Side-chain substitutions in a minibinder against a Rhodobacterales globin

The target was a globin from Rhodobacterales, with the sequence: MSITEHELRMVQACLDRLRDDFDTRSMYFYDALFTRAPHLKSMFRDDLAGQGMKFMSTLDTIVLKLDNEDALASRYKGLGDMHATIGVEAADFQPMEEALIDTMRDALGDDFTPELETAWRKAYAIVSENMIRRGGMTR

The starting minibinder had the sequence: SRERDLKFVEVFQDYAKVLPKDEKVEILKALVKEYPEVGVDPSEVEKLSEKELDELIDRTMKVIKKRGPTDQGMKSMMSMLAF

In silico complex, binder last:
């Protein structure tokens, strides 16, 4: 899966635009995720949605260096290992991707174009595939 | 379970060391507040070099492993998961 330089810039600009709303968007993400995949709720200790989860800000820092897998290798391994420890499997990243797309569509309305959706799906595929490959999750 | 929580703490120790400095500061401030026996004032964490932050991470995780993680401590560490 490769992301173009233009697509990467689109994702980065999207995050810049939403930065003041990251807490709200993280809450939306977890609500969408647990609706789509209720079995994940207990793995994340049920009340994570209320604890100021760092989904959007973590995604922002990863996306900054997305085109440099080696720079992120240790971060991907750690994230993958932590998810595996709580019981997340590779298949669980599918509903996580859809929850991310839900979040962006809600946040941007008409500005969430098909091109931006494609860019986000490519970006998330890079993140999730690296976490799966480098961590201890079942594929 | 307590065994799963302790395993998570071990994995978290490695992850915390690869965080950017500002994220190390953020998580350490929360953890030293939750575990006062570490003996570090949260306000002093911002003044530490990255080497000192990594040493504090190791000290803090040792305390957490020895006493067992609290629910709030687990929540603080789990908030650093992206997903």
């Amino acid at each position: 899966m490769s992301i173009t330089e233009h697509e990467l810039r689109m994702v980065q600009a999207c995050l810049d635009r939403l930065r003041d709303d990251f807490d709200t968007r993280s809450m939306y993400f977890y609500d969408a995720l647990f609706t789509r995949a209720p079995h994940l709720k207990s793995m994340f200790r049920d009340d994570l949605a209320g604890q100021g989860m760092k989904f959007m800000s973590t995604l922002d820092t990863i996306v900054l260096k997305l085109d440099n897998e080696d720079a992120l290798a240790s971060r991907y391994k750690g994230l993958g290992d932590m998810h595996a420890t709580i019981g997340v499997e590779a298949a669980d990243f599918q509903p996580m991707e859809e929850a991310l797309i839900d979040t962006m569509r809600d946040a941007l309305g008409d500005d969430f174009t098909p091109e931006l959706e494609t860019a986000w799906r490519k970006a998330y595929a890079i993140v999730s595939e690296n976490m799966i490959r480098r961590g201890g999750m079942t594929r | 379970s307590r065994e799963r929580d302790l395993k998570f703490v071990e994995v978290f120790q490695d992850y915390a060391k690869v965080l950017p400095k500002d994220e190390k500061v953020e998580i350490l401030k929360a953890l030293v507040k939750e575990y006062p026996e570490v003996g570090v004032d949260p306000s002093e964490v911002e003044k530490l070099s990255e080497k000192e932050l990594d040493e504090l991470i190791d000290r803090t995780m040792k305390v957490i492993k020895k006493r067992g993680p609290t629910d709030q401590g687990m929540k603080s560490m789990m908030s650093m998961l992206a997903f």

All structures and binding effects described here were computed, and none was measured.

The first candidate carried E23D in the binder's second helix, where E23 formed a salt bridge with target R75. It was predicted to bind about as avidly as the starting design, which remained the running best. The shorter aspartate paired with target K54 instead, so one salt bridge may have compensated for the other.

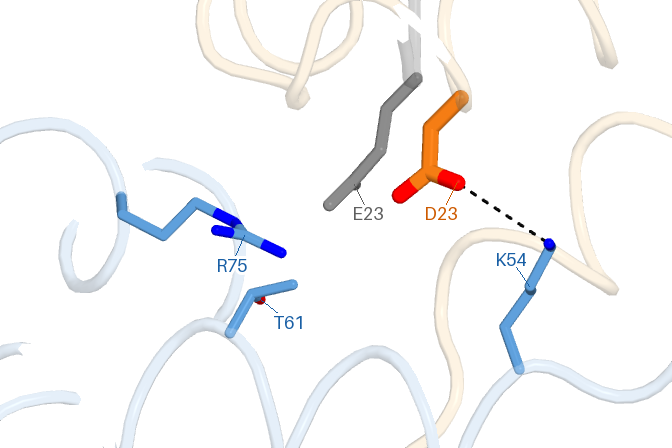
E23D with target K54, T61 and R75, showing the old side chain in gray, the new one in orange and target residues in blue. Dashes in these pictures mark polar contacts in a single prediction; the description keeps to bonds found in a majority of the models.

M80Y replaced a methionine in the binder's fifth helix that lay against target K54. Relative to the running best, it made a better predicted binder and was carried forward. The tyrosine kept that contact, while binder A82 gained target F55 and binder F83 exchanged packing on target H83 for T58 and L79. The benefit may have come from reseating the binder's C-terminal tail.

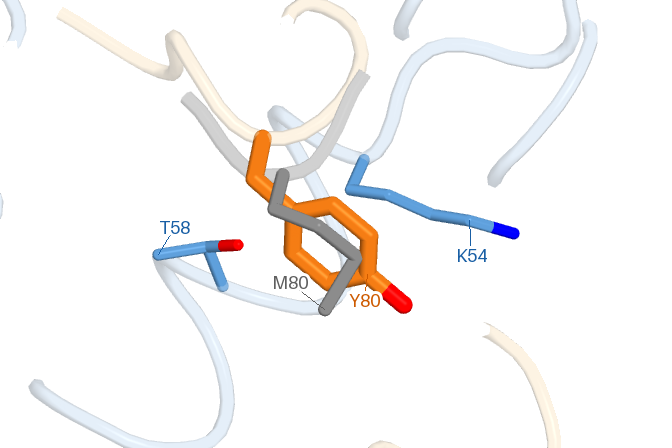
M80Y with target K54 and T58.

The next candidate combined F8Y in the first helix, where F8 touched target M82, T85 and I86, with M78E in the fifth, where M78 touched target F44 and R45. When both were applied, binding was expected to strengthen, and both were retained. Y8 kept the same neighbours, while E78 gave up F44 and formed a salt bridge with R45. That charge pairing was a plausible cause, although neither substitution was tested alone.

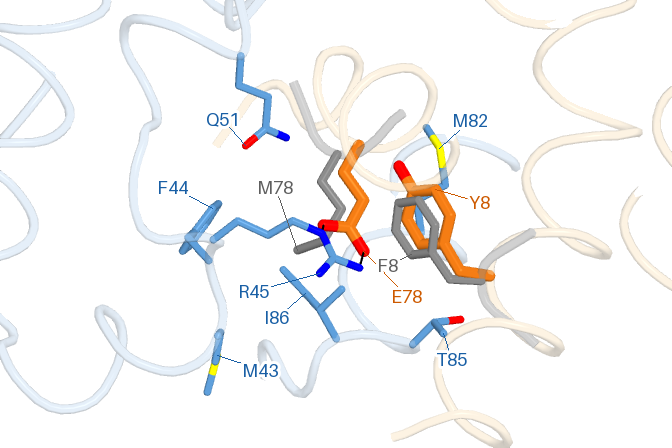
F8Y and M78E with target F44, R45, M82, T85 and I86.

L81M and A82W altered the tail, where L81 contacted target F44, M82, H83 and I86 and made a backbone hydrogen bond to Y30, and binder A82 touched target T58. This variant was computed to bind less strongly than the running best. The tryptophan reached many target residues, including Y30, L33, F44, L48 and M96, but position 81 lost F44 and the hydrogen bond. The added bulk may have displaced the tail, offsetting its wider hydrophobic contact.

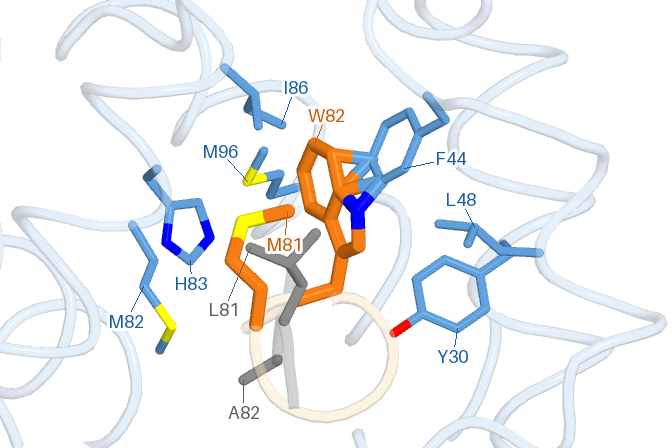
L81M and A82W with target Y30, F44, L48, M82, H83, I86 and M96.

V18T introduced a hydroxyl in the first helix, where valine rested on target S74 and R75. According to the model, it likely had little effect on binding, and it was not adopted. The similarly sized threonine preserved the packing and added hydrogen bonds to R75, which perhaps only repaid the cost of removing water from the polar groups.

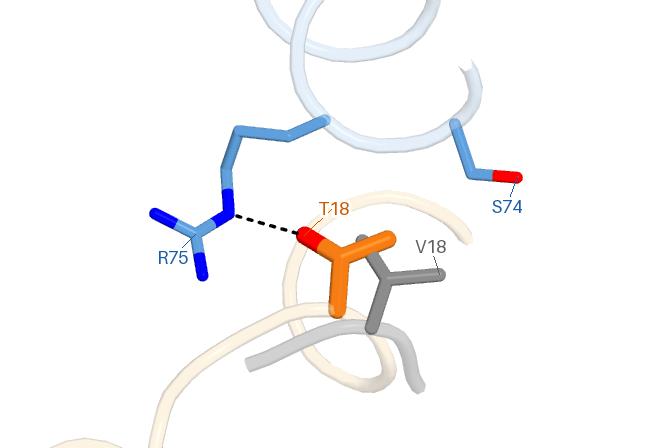
V18T with target S74 and R75.

V18T was then paired with P20Y, at a loop proline that only grazed target R75. The binder with both was predicted to bind as avidly as the running best, which stayed in place. T18 made a backbone hydrogen bond to R75, and Y20 reached target T61 and K65. Losses elsewhere, including the hydrogen bond from binder Y15 to R75, may have cancelled these gains.

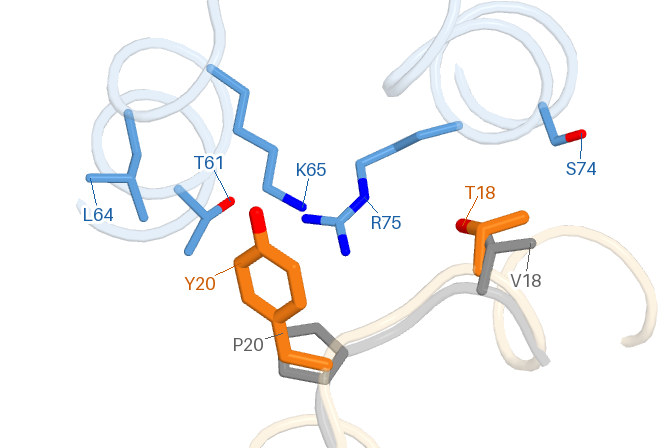
V18T and P20Y with target T61, K65, S74 and R75.

L81R placed a charge where leucine sat among target F44, M82, H83 and I86. It made the design a far poorer predicted binder than the running best. Arginine touched the same residues, but the backbone hydrogen bond to target Y30 disappeared, as did a salt bridge between binder D71 and target R45. A long, charged side chain was probably costly in this largely nonpolar site.

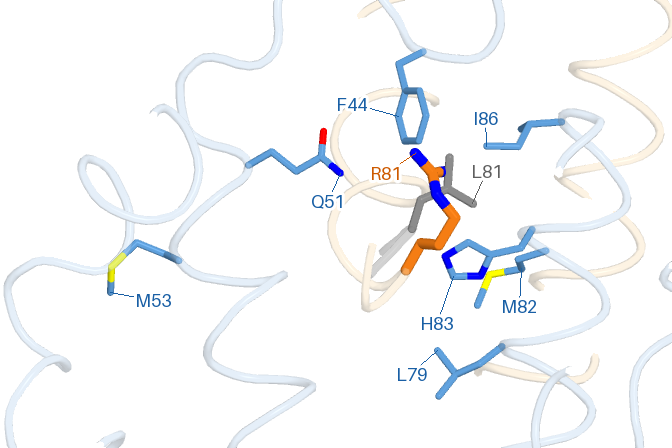
L81R with target F44, M82, H83 and I86.

F83L shortened the binder's last residue, whose ring contacted target F55, H83, Y124, V127 and M131. With this substitution, binding was expected to persist essentially unchanged, and phenylalanine was kept. Leucine packed against target F55, L59 and M131 and preserved the backbone hydrogen bond to H83, suggesting that a smaller hydrophobic group could suffice in this background.

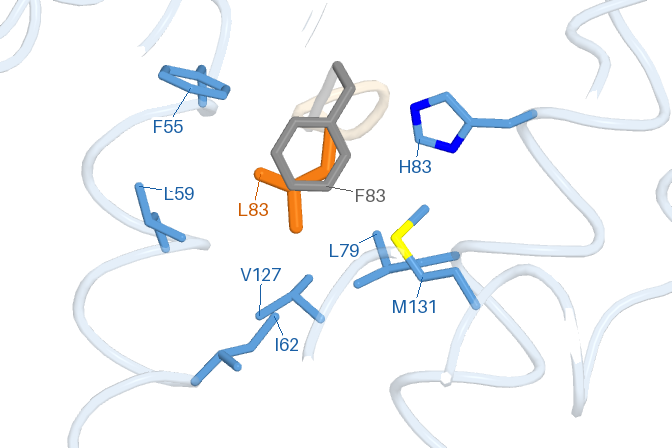
F83L with target F55, L59, H83, V127 and M131.

Another candidate joined V18T, beside target S74 and R75, to L81A, which trimmed the leucine lying against target F44, M82, H83 and I86. It was computed to bind more strongly than the running best, and both substitutions were carried forward. T18 hydrogen-bonded to R75, and A81 only brushed its surroundings, while binder S79 and Y80 gained contacts with target M53 and M82, respectively. Because V18T alone had been neutral, the gain probably depended on L81A, which may have let the neighbouring residues settle closer.

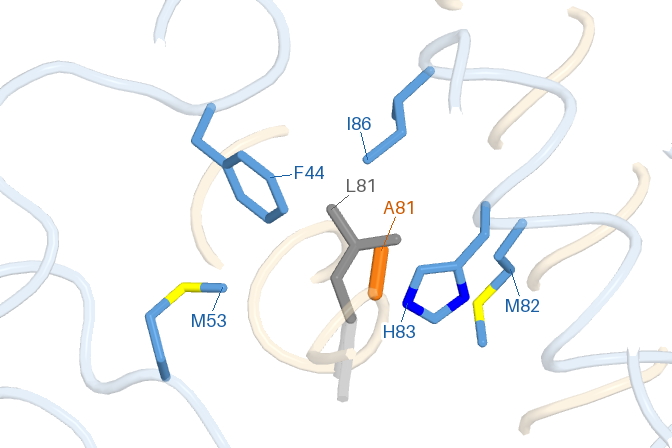
L81A with target F44, M53, M82, H83 and I86.

S79A and F83Y came next. S79, in the fifth helix, touched target M53 and shared a backbone hydrogen bond with K54, while binder F83 now occupied a pocket of target F55, T58, L59, I62, L79, H83, Y124, V127 and M131. The model indicated that the pair likely diminished binding greatly. A79 preserved the serine's contacts, but Y83 lost L59, I62, Y124, V127 and M131. A hydroxyl may have suited this hydrophobic pocket poorly, although S79A could also have contributed.

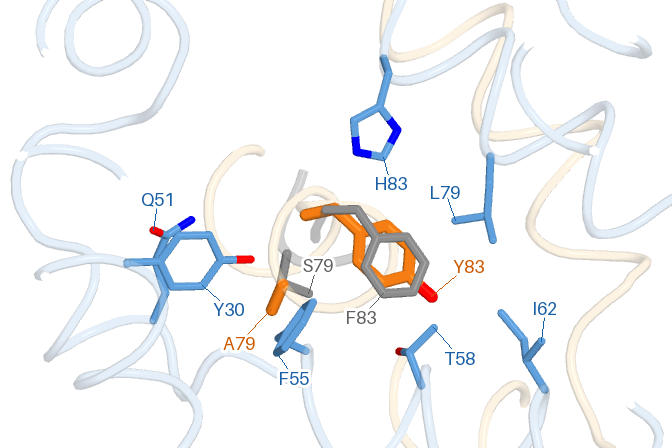
S79A and F83Y with target F55, T58, I62, L79 and H83.

E23H replaced the second-helix glutamate, by now only in marginal contact with target S57 and T61. The resulting binder was predicted to bind far less avidly than the running best. Histidine packed against S57, and binder T18 and K75 each lost a hydrogen bond to the target. Since aspartate had been tolerated earlier, negative charge near target K54 and R75 may have mattered, though the local contacts did not explain so large an effect.

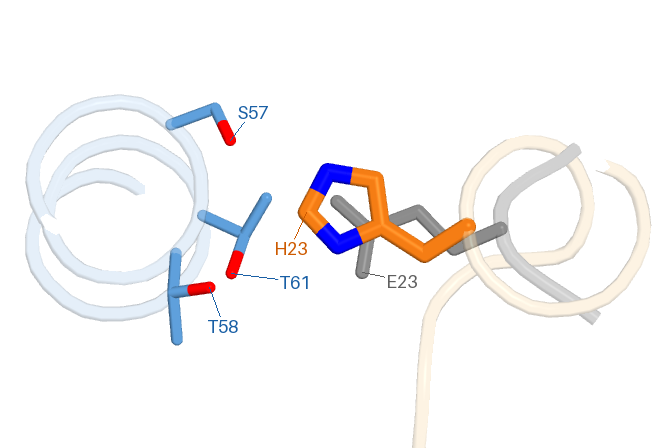
E23H with target S57, T58 and T61.

Y15E and L19F changed a first-helix tyrosine that lay across target R75, G78, L79 and M82, and a loop leucine that skimmed R75. Relative to the running best, they made a much poorer binder in the prediction. E15 formed a salt bridge with R75 but no longer packed against it or L79, and F19 remained peripheral. The new charge pair probably could not replace the ring's broad coverage, although the two substitutions were not separated.

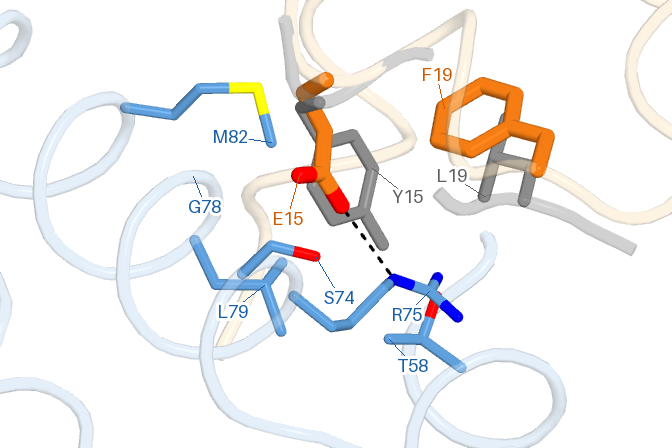
Y15E and L19F with target R75, G78, L79 and M82.

L19Y and F83Y placed tyrosines at the loop position near target R75 and in the pocket around target F55. When they were applied, binding was expected to weaken sharply. Y19 leaned on R75, while binder T18 lost its hydrogen bonds to that residue. Y83 kept much of the pocket but lost target T58, I62 and L79. Two large losses sharing F83Y cast suspicion on the hydroxyl without isolating it.

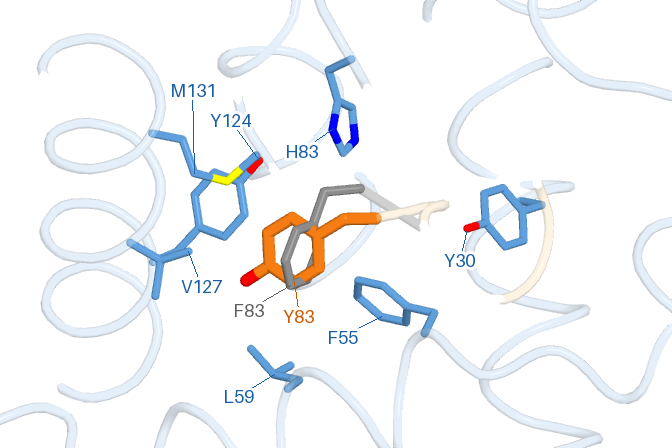
F83Y with target Y30, F55, L59, H83, Y124, V127 and M131.

A81S and A82L changed both tail alanines. A81 made only glancing contacts, whereas A82 touched target K54 and F55 and made backbone hydrogen bonds to Y30 and H83. The variant was computed to bind less strongly than the running best. Neither new residue engaged the target closely, and both hydrogen bonds were lost. As with tryptophan, a larger residue at position 82 may have shifted the backbone, though the serine could have shared responsibility.

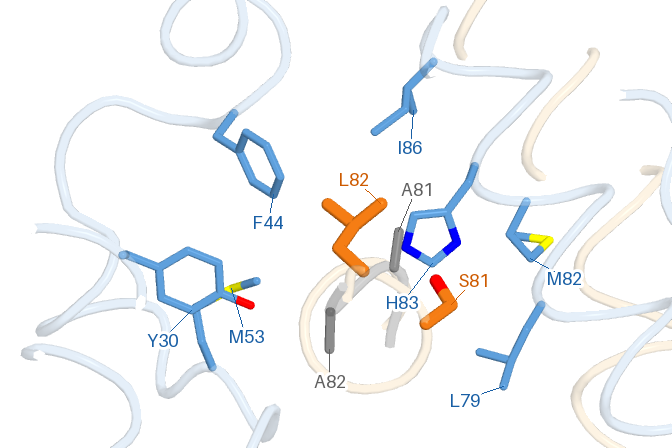
A81S and A82L with target Y30, F44, L79 and H83.

R4L replaced an arginine early in the first helix that rested on target I86. According to the model, it likely reduced binding by a large margin. Leucine lost I86 and scarcely reached target T85, and binder A82 lost its contact with target K54. The arginine's reach or charge may have been useful, but with other contacts gained, the size of the loss remained unexplained.

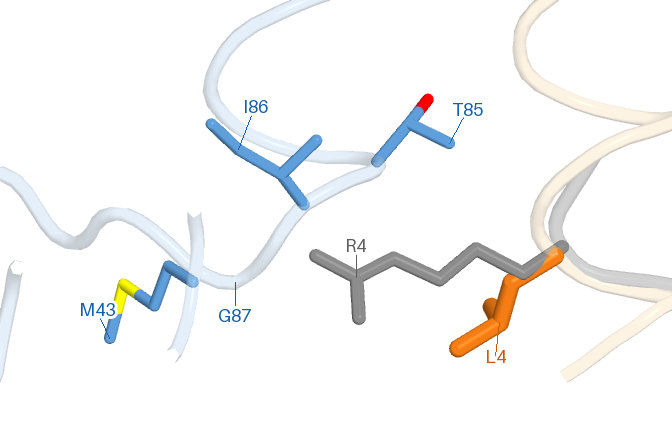
R4L with target M43, T85, I86 and G87.

P20A and F83L altered the loop proline, now against target T61, and the phenylalanine in the target's hydrophobic pocket. This binder was predicted to bind less avidly than the running best. A20 lost T61, and L83 packed only against target F55 and L59, though its backbone bond to H83 survived. As F83L had been neutral earlier, the loss could have reflected either removal of the rigid proline or a greater reliance on the ring in the newer background.

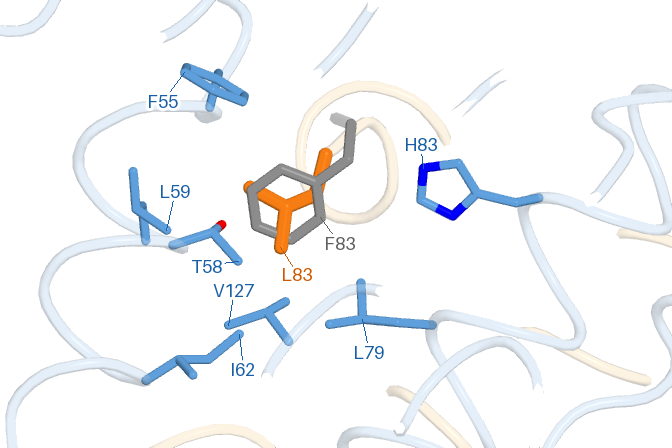
F83L with target F55, T58, L59, I62, L79, H83 and V127.

Y8I exchanged the first-helix ring that covered target M82, T85 and I86 for a branched aliphatic side chain. It made the design a far poorer predicted binder than the running best. Isoleucine retained M82 and T85, but both it and binder R4 lost contact with I86. Phenylalanine and tyrosine had each spanned the whole patch, suggesting that it called for the reach of an aromatic ring.

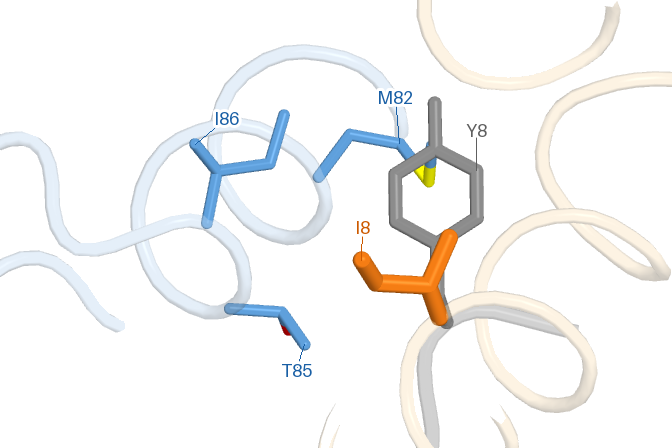
Y8I with target M82, T85 and I86.

The best design overall carried F8Y, V18T, M78E, M80Y and L81A. It was predicted to bind far better than the starting design, with a confidently modelled interface, and had the sequence: SRERDLKYVEVFQDYAKTLPKDEKVEILKALVKEYPEVGVDPSEVEKLSEKELDELIDRTMKVIKKRGPTDQGMKSMESYAAF

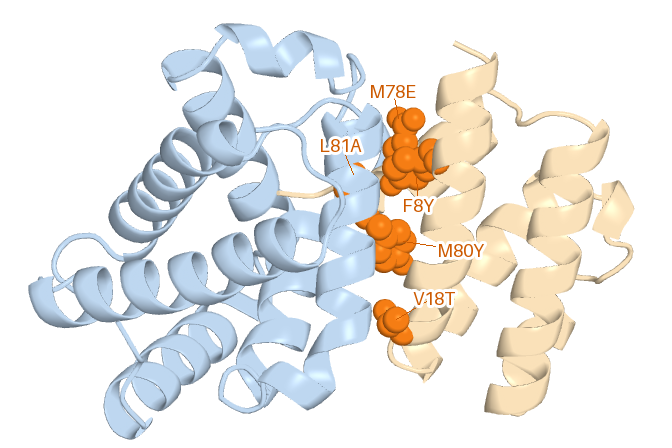
The final complex, with the target in pale blue, the binder in pale orange and the side chains that differ from the start as orange spheres.

Taken together, the predictions favored an interface carried by the binder's first helix, fifth helix and tail. In the first helix, they favored aromatic residues at positions 8 and 15, covering the target surface from R75 to I86, and arginine at position 4, with threonine acceptable at 18. In the fifth helix, they favored tyrosine at 80 against target K54 and M82, and glutamate at 78 opposite target R45, the latter supported only jointly with F8Y. In the tail, they favored alanines at 81 and 82, backbone hydrogen bonds to target Y30 and H83, and a hydrophobic residue at 83, most reliably phenylalanine, in the pocket around target F55. An acidic residue was also preferred over histidine at binder position 23.

The predictions argued against arginine at binder position 81, leucine at 4 and isoleucine at 8. Less directly, through paired substitutions, they also disfavored bulky residues at 82, tyrosine at 83 and glutamate at 15. Additional contacts did not by themselves improve predicted binding, and the preferred tail placed two small side chains ahead of one large hydrophobic anchor.